Changing a nanobody against a DUF7009 family protein

The target is a DUF7009 family protein from Flavobacteriaceae: MKVRIKGNSIRMRITKTEVSQFCKTGYIQEETQFINSTFTYALISQADALEMTATFEDNKLIIVLPLGSIEDWENSKKVGFSHSISLTDGKKLSLLVEKDFTCLEDRGEDESENYPNPKLQH

The starting nanobody, numbered sequentially along its chain, is: EVQLQASGGGFVQPGGSLRLSCAASGYISSLPAVGWFRQAPGKEREFVSAILILLSGKTYYADSVKGRFTISRDNSKNTVYLQMNSLRAEDTATYYCAPLESLNRREFDSVYDYWGQGTQVTVSS

All structures and binding outcomes here are predicted, not measured.

The first variant changes Lys58 to Leu, Leu100 to Ile and Leu103 to Tyr. Lys58 in CDR2 forms a salt bridge with target Asp48. In CDR3, Leu100 has no steady contact, while Leu103 pairs its backbone with that of target Thr25 and rests on target Tyr27. The variant is predicted to be a much weaker binder than the start. It has no reliable pose, so the lost charge pair and the bulkier ring are only suspects.

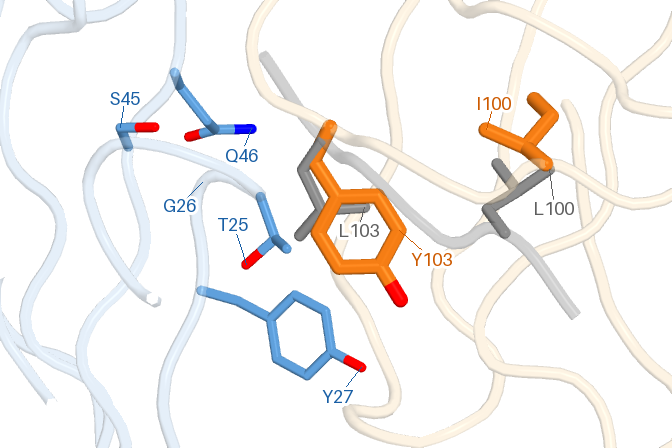
Leu103 to Tyr and Leu100 to Ile are shown with target Thr25 and Tyr27, with old side chains gray, new ones orange and target residues blue. Throughout, dashed lines are the polar contacts of just the one model drawn; the text goes by what most predictions agree on, which may be fewer bonds.

Next come Ser30 to Thr, Ser102 to Asn and Asn104 to Phe. Ser30 in CDR1 grazes target Gln29 and Glu31, and Ser102 hydrogen-bonds to the target Thr25 backbone. Asn104 bonds to target Ser45 and the backbone of target Cys23, Lys24 and Gly26. With these installed, the nanobody is expected to be an inferior binder. Thr30 gains a backbone bond to target Gln29, Asn102 bonds to the target Lys24 backbone instead, and Phe104 trades hydrogen bonds for packing, perhaps a poor exchange for so large a ring.

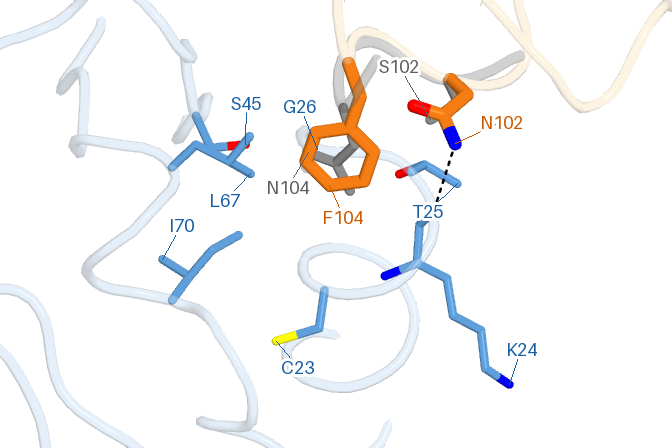
Asn104 to Phe and Ser102 to Asn are shown with target Cys23 through Gly26, Leu67 and Ile70.

Ser30 to Arg and Asn104 to Leu replace the same lightly touching serine and hydrogen-bonding asparagine. Together they render the modelled binder stickier toward the target, and this becomes the current lead. Arg30 only brushes target Gln29, Glu31 and Gln33, Leu104 lies against target Thr25 and Gly26, and binder Ser29 gains a backbone bond to target Lys60. Leucine may fit this turn well, but neither change can be credited alone.

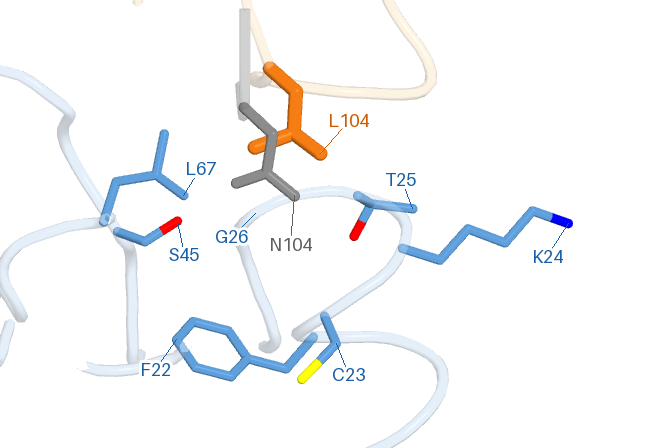
Asn104 to Leu is shown with target Phe22 through Gly26 and Ser45.

Arg30 to Phe alters the light contact near target Glu31, and Ser102 to Asp alters the residue bonded to target Thr25. Introduced into the current lead, they give a predicted affinity that is severely compromised. No convincing complex forms. Possibly aspartate, unable to donate a hydrogen bond from its side chain, is a poor partner for the target backbone.

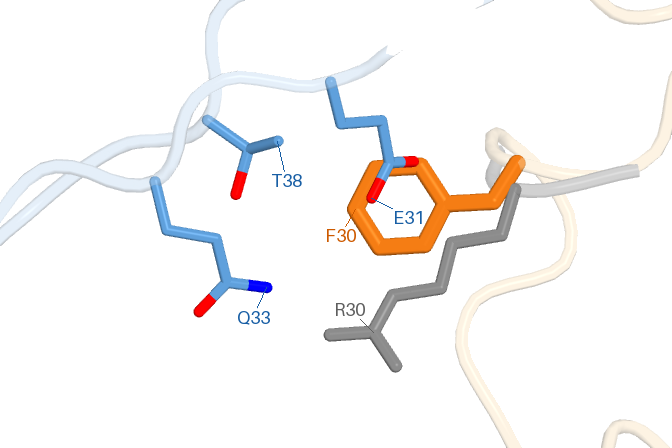
Arg30 to Phe is laid onto the earlier pose, with target Glu31, Gln33 and Thr38.

Ser102 to Ala removes the hydroxyl that reaches target Thr25, while Ser110 to Thr alters a CDR3 residue with no stable partner. Should both be made, recognition is expected to deteriorate sharply. The binder's placement becomes uncertain, and the missing hydroxyl is the likelier cause, though it is not tested alone.

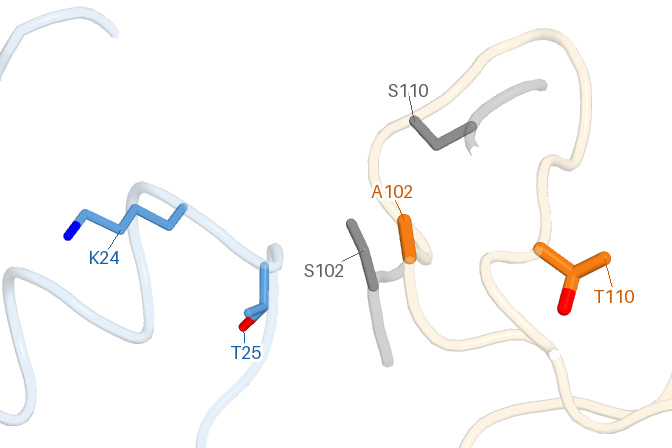
Ser102 to Ala and Ser110 to Thr are shown with target Lys24 and Thr25.

Another variant combines Leu54 to Ser, Ser56 to Arg and Ser102 to Tyr. In CDR2, Leu54 sits against target Tyr27 and Gln29 and Ser56 skims target Glu57, while Ser102 holds target Thr25. After these changes, the binder is predicted to bind far more loosely. It finds no dependable pose, plausibly through lost nonpolar packing at 54 or crowding at 102.

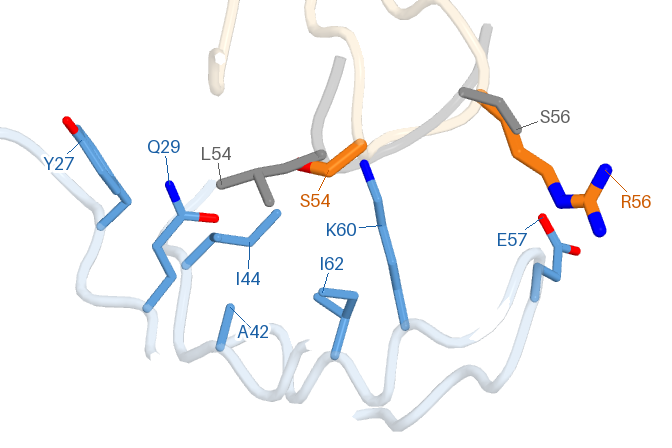
Leu54 to Ser and Ser56 to Arg are laid onto the earlier pose, with target Tyr27, Gln29 and Glu57.

Leu55 to Ile and Ser102 to Glu are built into the current lead, where Leu55 leans on target Ile44 and Ser102 bonds to target Thr25. This is computed to be much the weaker binder. Again the pose is unresolved, and the recurring replacement of Ser102 suggests that a small hydrogen-bond donor matters there.

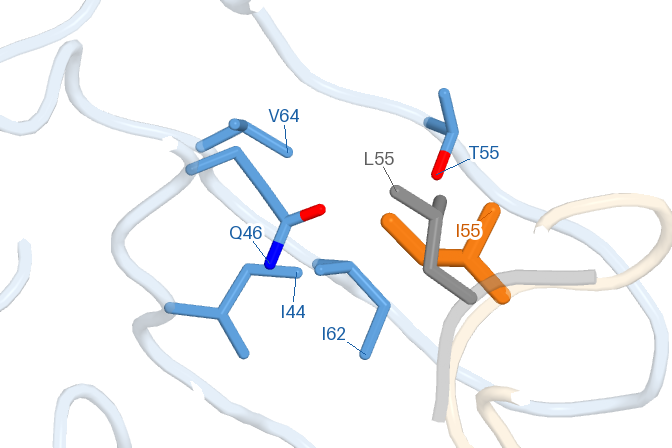
Leu55 to Ile is shown with target Ile44, Gln46 and Val64.

Ile53 to Leu changes a CDR2 residue just reaching target Lys60, and Leu103 to Tyr changes one contacting target Thr25, Tyr27 and Ile44. With both installed, the prediction is a markedly inferior binder. Yet Leu53 gains a backbone bond to target Lys60, binder Leu55 meets target Ile62, and Tyr103 bonds to the backbone of target Gly26 and Ser45. The backbone pairing with target Thr25 disappears, which may outweigh these gains.

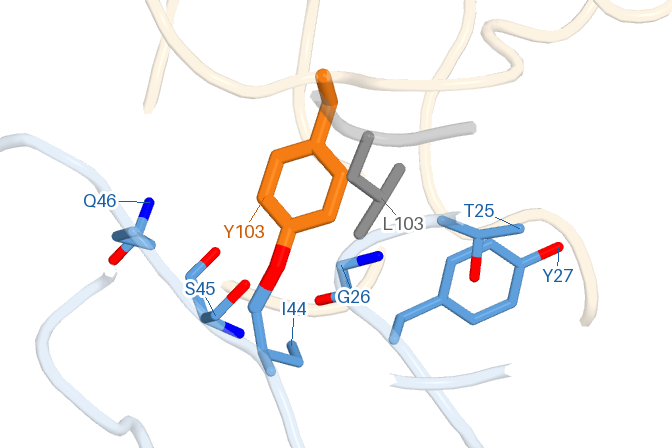
Leu103 to Tyr is shown with target Thr25 through Tyr27, Ile44 and Ser45.

Leu55 to Ala trims the side chain on target Ile44, and Glu101 to Lys reverses a CDR3 charge at the fringe of target Thr25 and Tyr27. The pair makes the binder stickier in the prediction and is carried forward. Ala55 now nestles against target Gln46, Lys101 stays peripheral, and binder Arg30 forms a salt bridge with target Glu31 in this new lead. The smaller residue may let the loops settle, though the charge could also contribute.

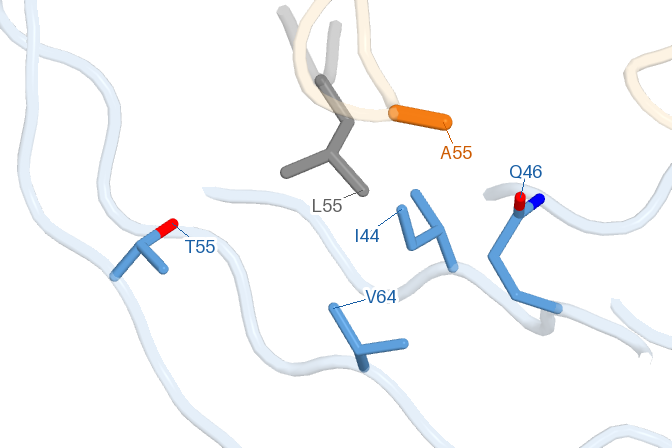
Leu55 to Ala is shown with target Ile44, Gln46 and Val64.

Arg30 to Ser, Ala55 to Leu and Leu104 to Asn restore starting residues at positions contacting target Glu31, Gln46 and the Thr25–Gly26 turn, respectively. Introduced together, they compromise the computed affinity. Ser30 bonds through its backbone to target Gln29, Leu55 returns to target Ile44 and Val64, and framework Tyr60 bonds to target Gln46. However, the salt bridge is gone and Asn104 does not recover its original hydrogen bonds, which may explain the decline.

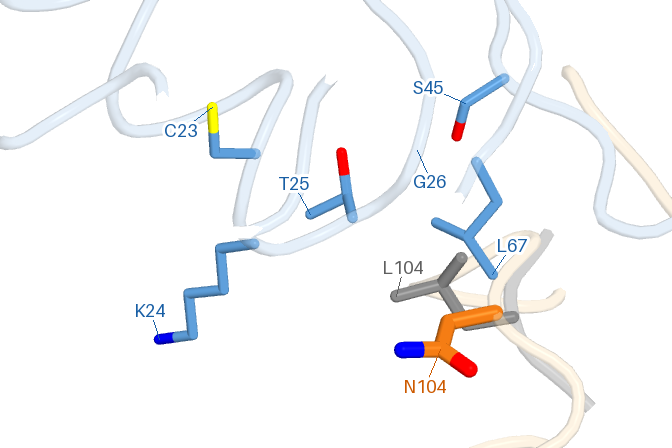
Leu104 to Asn is shown with target Cys23 through Gly26 and Ser45.

Arg30 to Ser, Pro32 to Ile and Leu104 to Thr alter the bridge to target Glu31, a CDR1 contact with target Tyr27 and the packing on the target turn. Should these be made, predicted recognition falls steeply. Without a trustworthy pose, losing proline's rigidity cannot be separated from losing charge or packing.

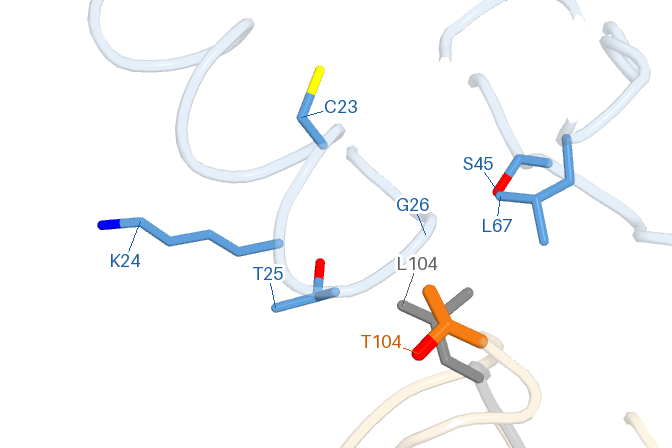
Leu104 to Thr is shown with target Cys23 through Gly26 and Leu67.

Gly57 to Asp in CDR2, with Glu107 to Lys and Ser110 to Glu in CDR3, changes residues that have no persistent target contact. Afterward, the binder is expected to bind tighter, and it becomes the current lead. Lys107 hydrogen-bonds to the target Lys24 backbone, while Asp57 and Glu110 remain unengaged. Lysine can donate a bond where glutamate cannot, a plausible explanation, although the other charges may help.

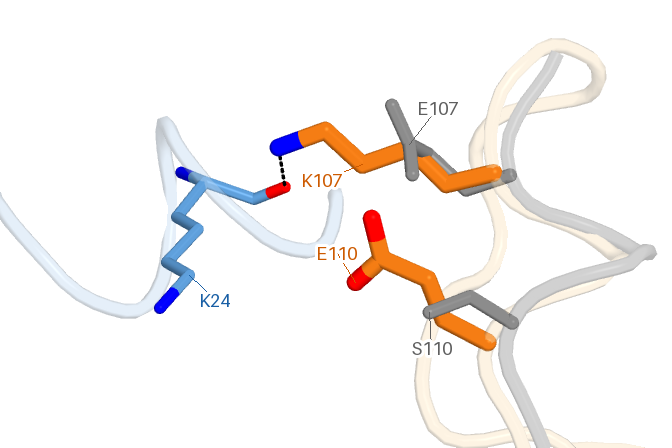
Glu107 to Lys and Ser110 to Glu are shown with target Lys24.

The next changes are Lys101 to Arg, Leu104 to Ser and Tyr112 to Glu. Lys101 grazes target Thr25 and Tyr27, Leu104 covers target Thr25 and Gly26, and Tyr112 in CDR3 has no regular partner. Built from the current lead, this is predicted to be the weaker binder. Arg101 and Glu112 add no contacts and Ser104 hardly reaches target Thr25, so lost packing seems the simplest reading.

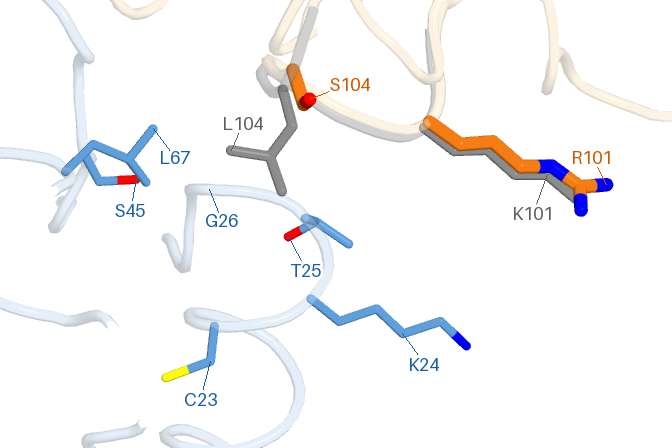
Leu104 to Ser and Lys101 to Arg are shown with target Cys23 through Gly26.

Leu52 to Val, Leu54 to Tyr and Leu104 to Asp follow. Leu52 in CDR2 brushes target Gln46, Leu54 now rests on target Tyr27 and Ile44, and Leu104 covers the target turn. With these installed, the modelled binder proves inferior. Val52 stays marginal, binder Lys58 packs against target Asp48, and Tyr54 bonds to target Gln29 and spreads over target Ala42, Ile44, Lys60 and Ile62. But Tyr54 leaves target Tyr27 and Asp104 scarcely meets the turn, and either loss could be responsible.

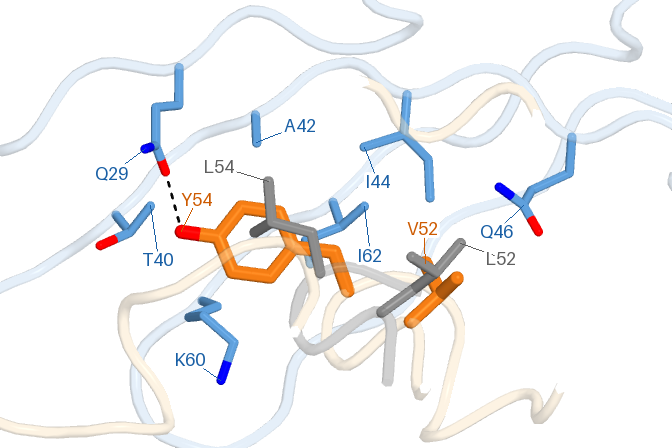
Leu54 to Tyr and Leu52 to Val are shown with target Gln29, Ile44, Gln46 and Ile62.

Ser29 to Tyr, Leu54 to Tyr and Lys101 to Arg affect the CDR1 residue bonded to target Lys60, the leucine on target Tyr27 and Ile44, and the lysine skirting target Thr25. They render the binder far less sticky in the prediction. No credible pose emerges. Since Tyr54 and Arg101 each allowed a pose earlier, suspicion falls on Tyr29 or the combination.

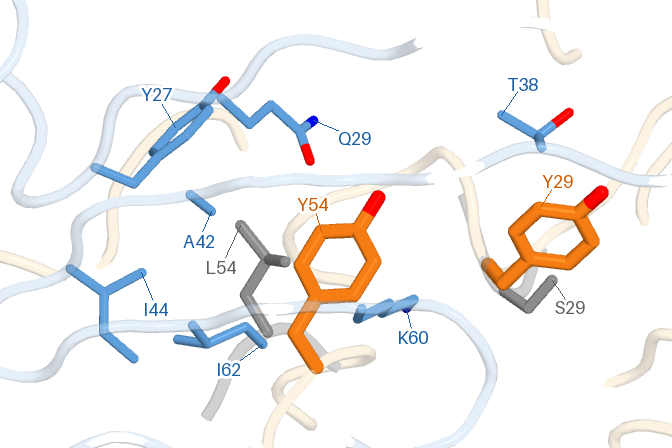
Leu54 to Tyr and Ser29 to Tyr are laid onto the earlier pose, with target Tyr27, Ile44 and Lys60.

Arg30 to Lys changes the partner of target Glu31, and Leu54 to Asn changes the contact with target Tyr27 and Ile44. Introduced into the current lead, they greatly reduce the expected affinity. The complex is poorly defined. An amide probably suits that nonpolar patch badly, and lysine may not reproduce arginine's reach.

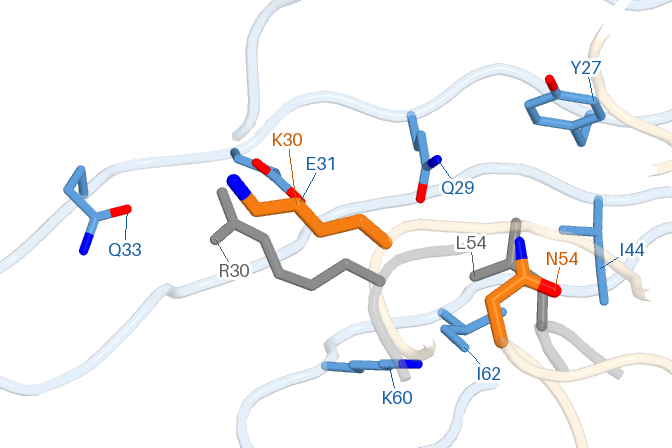
Leu54 to Asn and Arg30 to Lys are laid onto the earlier pose, with target Tyr27, Glu31 and Ile44.

Leu103 to Asn and Leu104 to Phe replace the leucines that together cover target Thr25, Gly26, Tyr27 and Ile44. Should both be made, recognition is predicted to deteriorate badly. The binder cannot be placed with confidence, perhaps because 103 loses its nonpolar surface while 104 grows too bulky.

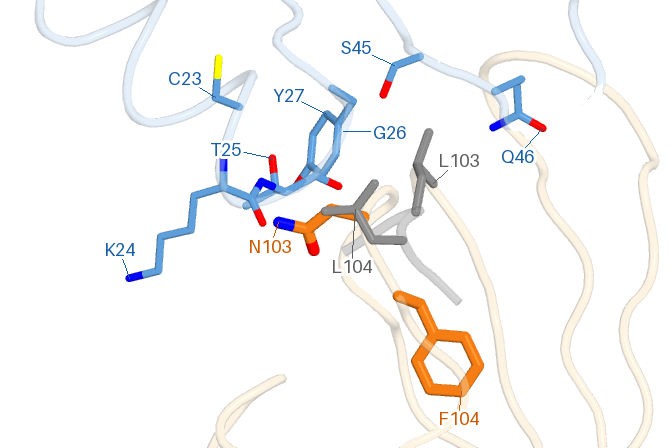
Leu103 to Asn and Leu104 to Phe are laid onto the earlier pose, with target Cys23 through Tyr27.

The best design carries Ser30 to Arg, Leu55 to Ala, Gly57 to Asp, Glu101 to Lys, Asn104 to Leu, Glu107 to Lys and Ser110 to Glu. It has a confidently modelled interface and is predicted to bind far better than the start.

Its sequence is: EVQLQASGGGFVQPGGSLRLSCAASGYISRLPAVGWFRQAPGKEREFVSAILILASDKTYYADSVKGRFTISRDNSKNTVYLQMNSLRAEDTATYYCAPLKSLLRRKFDEVYDYWGQGTQVTVSS

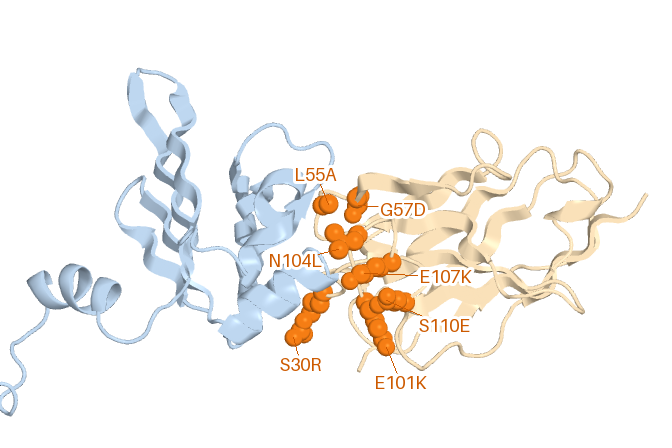
The whole final complex shows the target in pale blue, the binder in pale orange and side chains that differ from the start as orange spheres.

The predictions favor a binder whose CDR3 grips target Lys24 through Tyr27, with a small hydroxyl at 102, leucines at 103 and 104, and a long hydrogen-bond donor at 107. Binder Pro32, Leu54 and Leu103 give target Tyr27 nonpolar cover, and those leucines also reach target Ile44. Around this core, the models favor a small residue at 55, the Ser29 backbone bond to target Lys60, and positive side chains at 30 and 58 facing target Glu31 and Asp48.

Because every variant combines changes, these preferences remain inferences. The predictions argue against replacing Ser102, putting polar or aromatic residues in place of the leucines at 54, 103 and 104, or giving up either salt bridge, even when the replacement makes new contacts of its own.